# Nanobody variants against YoeB

The target is the putative mRNA interferase YoeB from Bacteroidota.

Target sequence: MGRYSVTVTDKAKKDLSYLHKSGGKSLLKRIERIFEELGENPYSGIGKPEQLKNNLAGLWSRRIDKKHRLVYQIIEQTVTVVVIAARGHYDDK

Starting nanobody, numbered sequentially along the chain: EVQLVESGGGLVQPGGSLRLSCAASGFTDDLLFMSWVRQAPGKGLEWIGRIFIFGGPKYNPSLKSLVTISRDNSKNTLYLQMNSLRAEDTATYYCAKSIRGASSSDDLDGLDYWGQGTTVTVSS

Predicted starting complex, target first:
């Protein structure tokens, strides 16, 4: 398996910066581990990688914690993973 | 164009402290892991540590008590704080970036984009 380039969208950057400021040490280590795995092999790793039902972009998801998921797209044509979002829809509570 | 520019080097006395900076320019959002490396005169390269953009630093165990790595993501700037400096800390200090944004390398492997370095001299 070749190594992938990993990029983050503006939304993902904002989401991850929020989690970086508010999250505990174990959450941050888990996020770091997931990013390492996305660069090495985005199809397997921690957080139960799974394809979402959304058929428009072939998006993938991994669990960060009970409330948050990392959502990303794997683009094989450019050997790139694009991290799209890193927050759950209940972040407002 | 992507550039890494180190600064903050100079002459410092033994026991002193120094903070080095690495300004990154021309990047968008793929500075996920950044590293500090040093090379003493006549010696090989020594990996100091690295930091994840959304997490904390990881250090060479032999240097962990001597250095602190941090970054300011709003300025795309990486920092190396060095304390209690000794003559053997005299070196050129480089910042470097991985070939990929998510490298987990613990030393020099995979560091393919390097700054020009800033020189630190520890002498009376």
């Amino acid at each position: 398996m070749g190594r992938y380039s990993v990029t983050v969208t503006d939304k993902a950057k904002k989401d991850l910066s929020y989690l970086h400021k508010s999250g505990g040490k174990s959450l941050l280590k888990r996020i770091e581990r997931i990013f390492e795995e996305l660069g090495e092999n985005p199809y397997s790793g921690i957080g139960k990688p799974e394809q979402l039902k959304n058929n428009l972009a072939g998006l993938w998801s991994r669990r960060i914690d009970k409330k948050h998921r990392l959502v990303y797209q794997i683009i094989e044509q450019t050997v790139t993973v694009v991290v799209i979002a890193a927050r759950g829809h209940y972040d407002d509570k | 164009e992507v550039q890494l520019v180190e600064s903050g080097g100079g002459l410092v006395q033994p026991g002193g402290s120094l903070r080095l900076s690495c300004a990154a320019s021309g990047f968008t959002d793929d500075l996920l892991f950044m590293s500090w490396v040093r090379q003493a005169p006549g010696k090989g390269l020594e990996w100091i540590g690295r930091i994840f953009i959304f997490g904390g630093p990881k250090y060479n165990p032999s240097l962990k008590s001597l250095v602190t790595i941090s970054r300011d993501n709003s300025k795309n700037t990486l920092y190396l704080q060095m304390n209690s400096l000794r003559a053997e800390d005299t070196a050129t200090y480089y910042c470097a970036k991985s070939i990929r944004g998510a490298s987990s390398s613990d030393d020099l492997d995979g560091l393919d984009y390097w700054g020009q370095g800033t020189t630190v001299t520890v002498s009376s």

All structures and binding effects here are computed predictions, not experimental measurements.

## CDR3 position 100 and the CDR2 loop

The first variant changes binder Phe52 to Leu, Arg100 to Phe and Ser104 to Ala. In the prediction, it looks like a far worse binder than the starting design, our initial template.

In the template, Phe52 rests against target Ile31, Glu32 and Phe35, and Ser104 against target Glu36. Arg100 lies along target Arg3 and Tyr4, hydrogen bonding to the Arg3 backbone. The variant has no reliable pose, so the three effects cannot be separated.

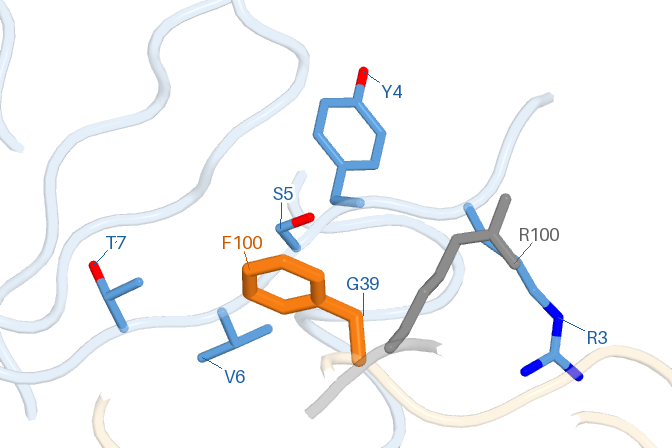
Arg100 to Phe, overlaid on the template pose near target Arg3, Tyr4 and Val6, with the old side chain gray, the new one orange and target residues blue. Only one of the repeated predictions is pictured each time, with dashes for its possible hydrogen bonds; the description keeps to bonds found in a majority of the models.

With binder Arg100 changed to Val, the modelled interaction gains strength over the template. The pose shifts: position 100 exchanges target Arg3 and Tyr4 for Val6 and Gly39, while binder Ala102 leaves Val6. A compact nonpolar group against the target's valine plausibly outweighs the lost hydrogen bond. This variant becomes the template.

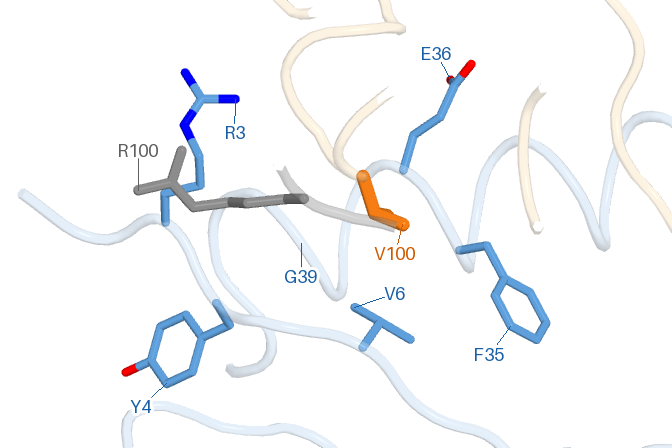
Arg100 to Val, with target Arg3, Tyr4, Val6 and Gly39.

Introduced together into the template's CDR2, Ile53 to Thr, Phe54 to Tyr and Gly56 to Phe produce a large predicted loss in binding. Phe54 sits against target Lys13, Leu16 and Ser17, while Ile53 and Gly56 only graze target His20 and Glu32, respectively. The variant cannot be placed with confidence. Burying a hydroxyl or accommodating an extra ring could be costly.

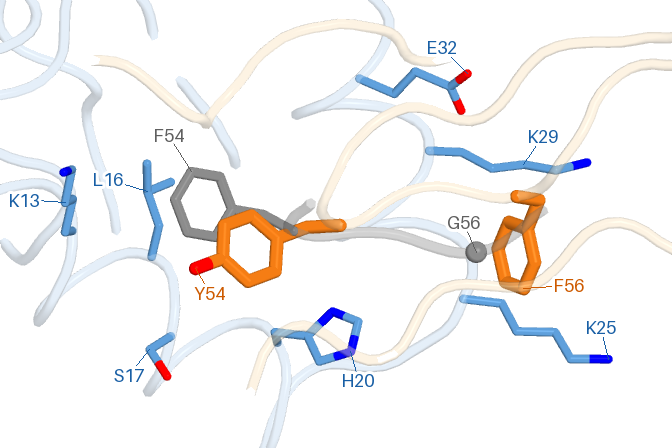
Phe54 to Tyr and Gly56 to Phe, with target Leu16, Ser17, His20 and Glu32.

Changing binder Gly55 to Glu pushes predicted binding sharply downward. The glycine lightly touches target His20 and Leu28, and with glutamate no dependable pose emerges. The loop may need glycine's small size or backbone freedom, and a negative charge may be unwelcome near target Glu32.

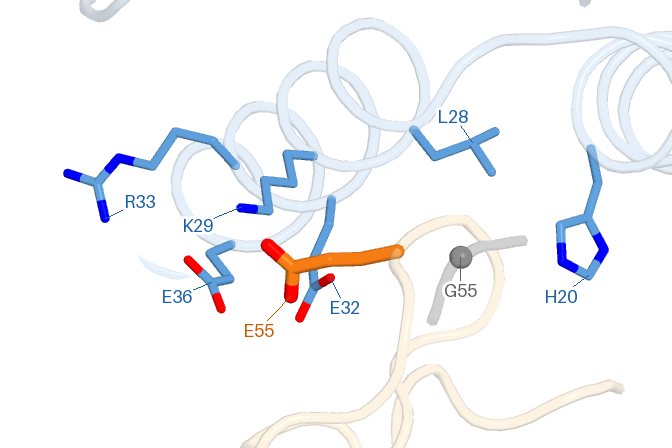
Gly55 to Glu, overlaid on the template pose near target His20, Leu28 and Glu32.

Change binder Ile53 to Tyr, Ser103 to Gly and Asp107 to Ala, and what you get is a predicted improvement in binding. Where Ile53 skimmed target His20, Tyr53 lies against target Lys13, whose long hydrocarbon stem suits an aromatic ring.

Position 103, previously without a stable contact, now brushes target Glu36, while 107 remains uninvolved. The backbone of binder Gly101 gains a hydrogen bond to Glu36, perhaps helped by a more flexible loop. All three changes enter the template, though none can take sole credit.

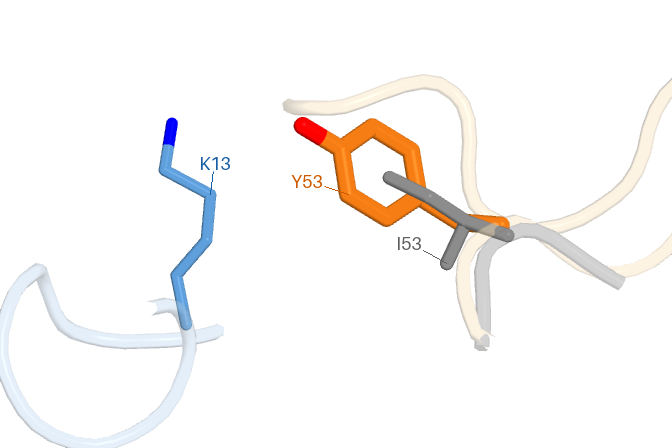
Ile53 to Tyr, with target Lys13.

## Position 54 and the CDR3 backbone

The next variant changes binder Phe54 to Gly and Ala102 to Arg. Toward the target, it is predicted to be much the weaker binder. No convincing pose remains. Glycine removes the ring that covers target Lys13, Leu16 and Ser17, and arginine puts a long, charged chain where alanine just reaches target Arg3 and Glu36. Either could be responsible.

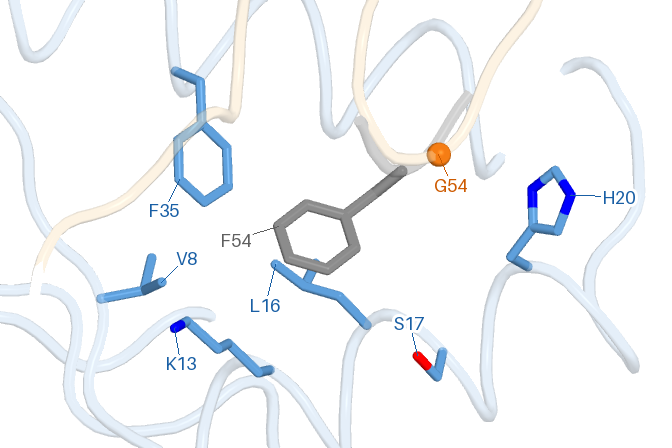
Phe54 to Gly, with target Lys13, Leu16 and Ser17.

The Gly101 to Tyr variant looks like a far worse binder than the template in the model. The tyrosine meets target Arg3 and Glu40, and binder Lys58 gains a salt bridge to target Glu36. However, the backbone hydrogen bond from position 101 to Glu36 disappears, as does binder Ile99's contact with Arg3. The new contacts apparently cannot replace the arrangement that glycine permits.

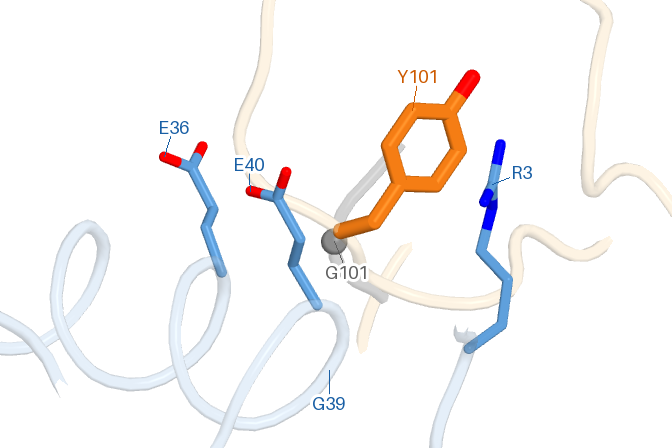
Gly101 to Tyr, with target Arg3, Glu36 and Glu40.

With binder Tyr53 changed to His, Phe54 to Thr and Ala102 to Trp, the computed interaction loses much of its strength against the template. The variant finds no clear placement. Smaller, polar residues at 53 and 54 probably cover the target helix at Lys13, Leu16 and Ser17 less well, while tryptophan may crowd target Arg3 and Glu36, which alanine only brushes.

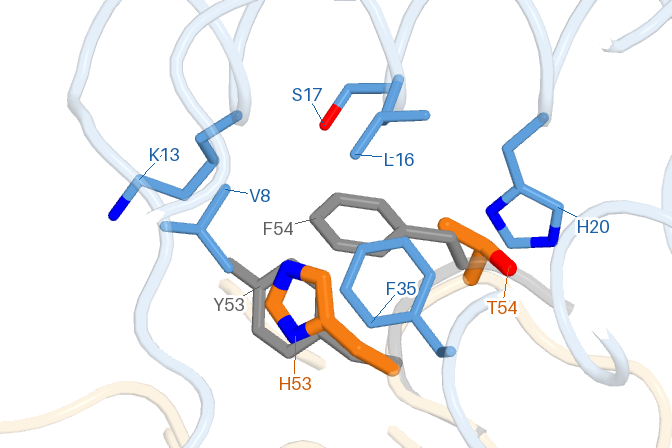
Phe54 to Thr and Tyr53 to His, overlaid on the template pose near target Lys13, Leu16 and Ser17.

Introduced into the template, Gly101 to Pro produces a large loss in predicted binding. The backbone hydrogen bond to target Glu36 gives way to a glancing contact. Proline has no amide hydrogen to donate and restricts the backbone. Since tyrosine also loses this bond, the loop seems to rely on a shape that glycine adopts most easily.

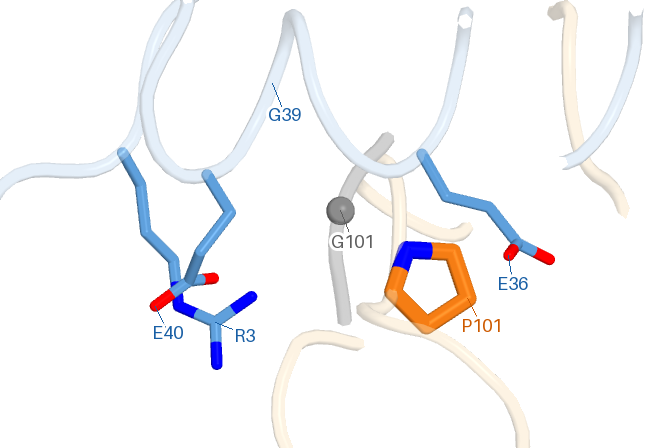
Gly101 to Pro, with target Arg3, Glu36 and Glu40.

## CDR1 and CDR2 against the target helices

Together, binder Asp30 to Arg, Gly55 to Asp and Ser104 to Glu push expected binding far downward. Asp30 forms a salt bridge with target Lys13, so arginine would replace attraction with repulsion. Gly55, at the edge of target His20, again receives an acid, while Ser104 has no lasting contact to lose. Without a trustworthy pose, any explanation stays tentative.

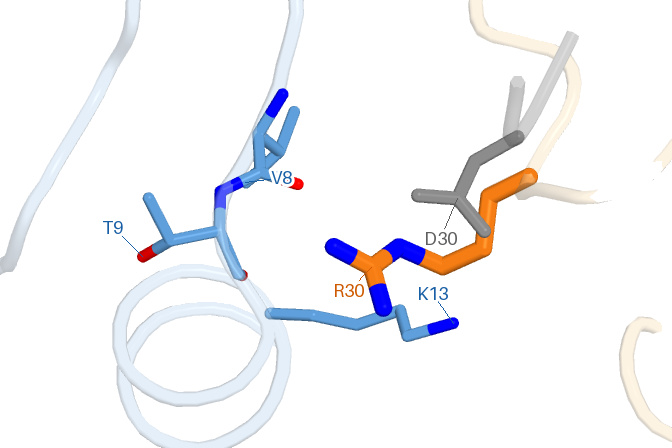
Asp30 to Arg, overlaid on the template pose near target Val8, Thr9 and Lys13.

Change binder Phe54 to Arg alone, and what you get is a steep decline in predicted binding. The ring's contacts with target Lys13, Leu16 and Ser17 give way to an uncertain pose. A positive charge is probably a poor match for nonpolar Leu16 and the like charge of Lys13.

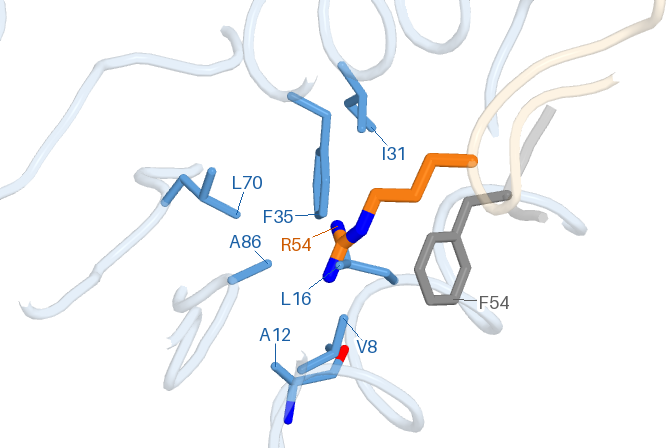
Phe54 to Arg, overlaid on the template pose near target Val8, Leu16, Ile31 and Phe35.

Another variant changes binder Phe33 to Trp, Gly103 to Thr and Asp109 to Lys. It is modelled as a weaker binder than the template. Trp33 keeps phenylalanine's contacts with target Glu32 and Glu36, adding target Phe35 and a hydrogen bond to Glu32. Position 109, previously unengaged, just reaches target Met1.

Meanwhile, position 103 loses its light touch on Glu36, and binder Gly101 loses its hydrogen bond there. Disturbing CDR3 may cost more than the larger ring gains.

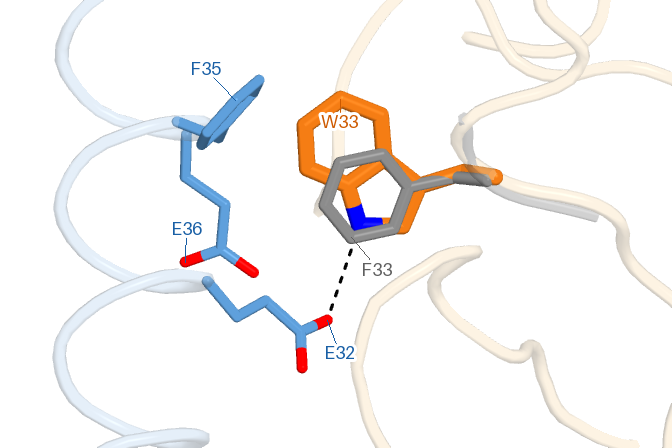
Phe33 to Trp, with target Glu32, Phe35 and Glu36.

The variant with Phe54 to Met, Gly56 to Arg and Val100 to Ile looks, by prediction, like a far worse binder than the template. Met54 keeps target Leu16 but trades Lys13 and Ser17 for His20 and Ile31, with a backbone hydrogen bond to His20. Arg56 turns a faint contact with target Glu32 into a salt bridge, and Ile100 extends beyond target Val6 to Glu36 and Gly39.

However, binder Tyr53 leaves target Lys13, and binder Gly101 loses its bond to Glu36. Added contacts need not help when established ones are displaced.

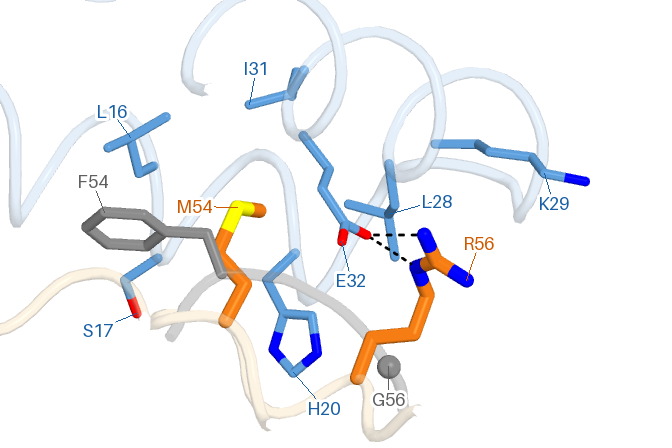
Phe54 to Met and Gly56 to Arg, with target Leu16, His20, Ile31 and Glu32.

## Around target Val6 and Glu36

With binder Phe33 changed to Ile and Val100 to Tyr, the predicted interaction weakens greatly against the template. No well-defined pose results. Isoleucine lacks the flat ring that lies across target Glu32 and Glu36, and tyrosine may be too large for valine's place against target Val6. The earlier Phe100 variant fits that reading, though it too carries other changes.

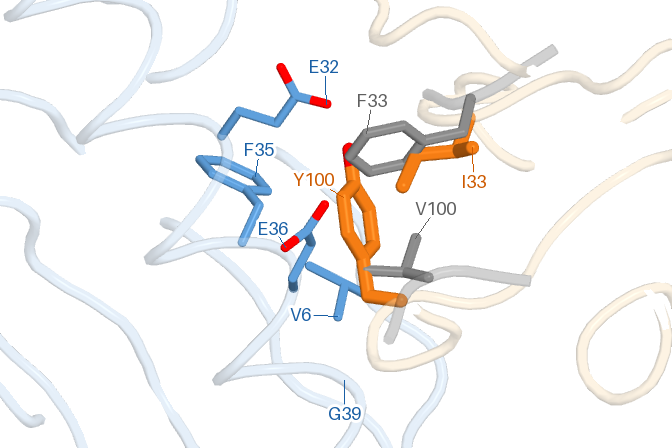
Val100 to Tyr and Phe33 to Ile, with target Val6, Glu32 and Glu36.

Introduced into the template, Gly101 to Thr and Ala102 to Pro produce a loss in computed binding. Thr101 gives up target Glu36, bonds backbone to backbone with target Tyr4, and rests on target Val6 while hydrogen bonding to its backbone. Pro102 keeps alanine's faint contact with Glu36 but not with target Arg3.

Binder Ile99 leaves Arg3 and makes a backbone hydrogen bond to target Ser5, binder Val100 moves from Val6 to Arg3, and binder Lys58 gains a salt bridge to Glu36. CDR3 thus seems to settle along the target strand in a less favorable arrangement.

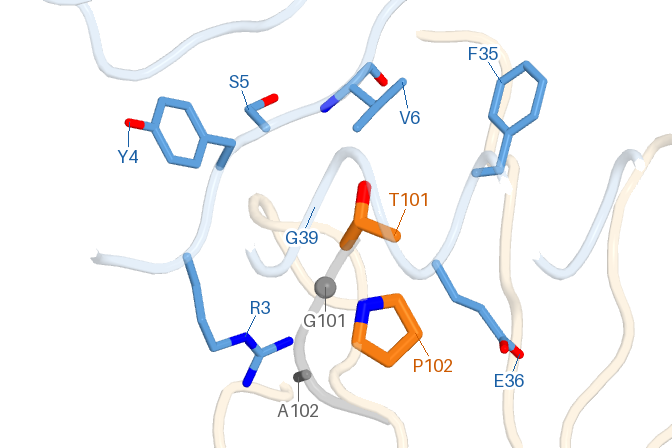
Gly101 to Thr and Ala102 to Pro, with the template overlaid on the new pose near target Tyr4, Val6 and Glu36.

## The CDR2 aromatic residues

Binder Phe54 to Tyr and Gly103 to His together push modelled binding strongly downward. Tyr54 retains target Leu16 but loses Lys13 and Ser17. His103 exchanges a marginal contact with target Glu36 for packing and a hydrogen bond with target Glu40, and binder Gly55 gains a backbone hydrogen bond to target His20.

Again, binder Tyr53 loses Lys13 and binder Gly101 its bond to Glu36. Both Tyr54 variants fare poorly, which suggests an awkwardly placed hydroxyl, but neither isolates it.

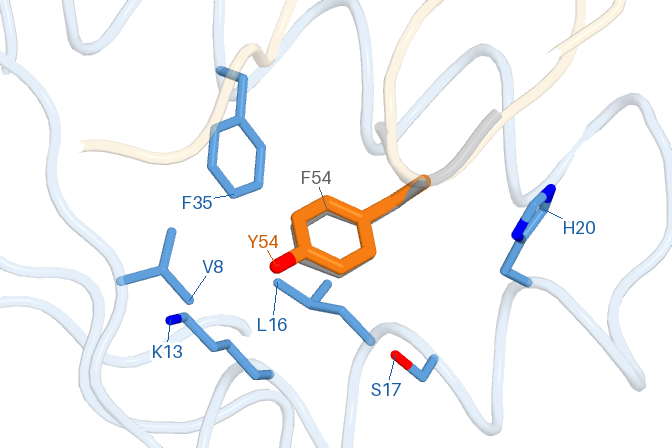
Phe54 to Tyr, with target Lys13, Leu16, Ser17 and His20.

Change binder Phe54 to Trp and Asp109 to Arg, and what you get is an improvement in predicted binding. Trp54 keeps target Lys13, Leu16 and Ser17, reaches Val8, His20 and Phe35, and hydrogen bonds to Ser17. Its indole offers a broader nonpolar face and an NH donor, which appear to suit this site.

Arg109 settles against target Met1, where aspartate had no steady partner, while binder Ile99 loses target Arg3. The contacts suggest that tryptophan contributes more, but the changes are not tested separately. Both enter the template.

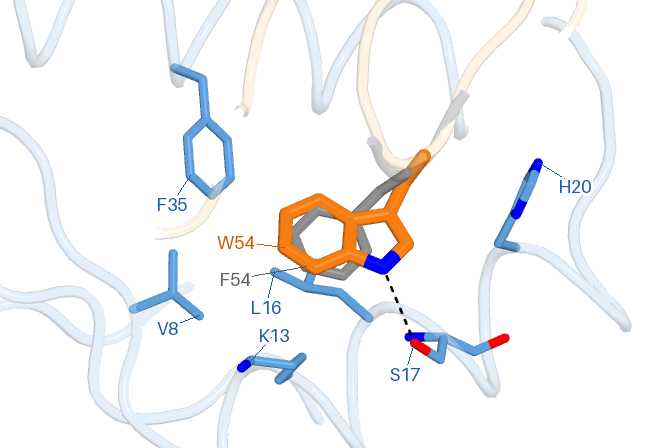
Phe54 to Trp, with target Val8, Lys13, Leu16, Ser17, His20 and Phe35.

A Phe52 to Pro variant is built from this template. It is predicted to be by far the weaker binder. Proline removes the ring lying against target Ile31, Glu32 and Phe35, and may also distort the loop that presents binder Trp54. No reliable pose is available to distinguish these effects.

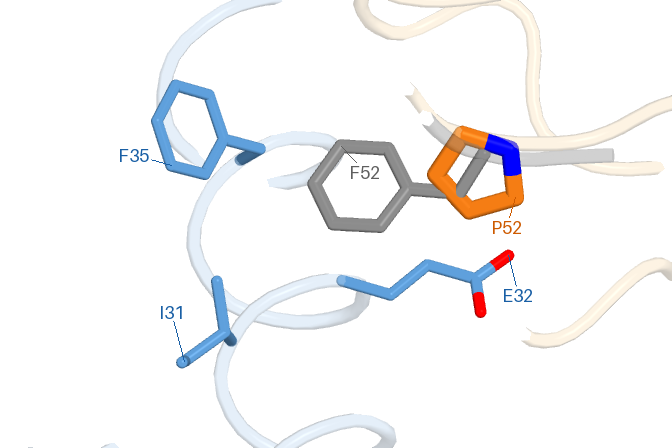
Phe52 to Pro, with target Ile31, Glu32 and Phe35.

## The interface as a whole

The best design carries Ile53 to Tyr, Phe54 to Trp, Arg100 to Val, Ser103 to Gly, Asp107 to Ala and Asp109 to Arg. It is predicted to bind far better than the start, with a confidently modelled interface.

Final sequence: EVQLVESGGGLVQPGGSLRLSCAASGFTDDLLFMSWVRQAPGKGLEWIGRIFYWGGPKYNPSLKSLVTISRDNSKNTLYLQMNSLRAEDTATYYCAKSIVGAGSSDALRGLDYWGQGTTVTVSS

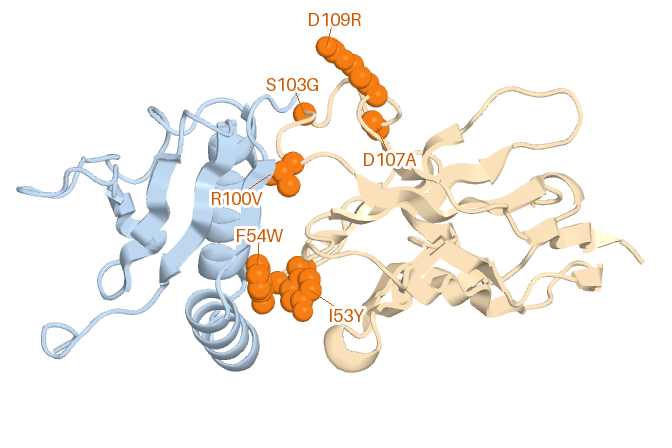
The final complex, with the target pale blue, the binder pale orange and side chains that differ from the start as orange spheres.

The predictions favor a largely aromatic core against the target's helices. Binder Trp54 spans the surface around target Leu16 and bonds to Ser17, while binder Leu32, Phe33 and Phe52 gather around target Phe35. Nearby, compact, nonpolar binder Val100 suits target Val6.

Complementary charges flank this core: binder Asp30 pairs with target Lys13, and binder Lys58 with target Glu32 and Glu36. Binder Arg109 reaches target Met1. Glycine is favored at binder positions 55 and 101, although in the final model Gly101 bonds to the backbone of target Gly2 instead of Glu36.

The clearest changes to avoid in the binder, each tested alone, are Pro at 52, Arg at 54, Glu at 55, and Tyr or Pro at 101. Combined changes also argue, less firmly, against small residues, Met or Tyr at 54, aromatic rings at 100 and charge reversal at 30.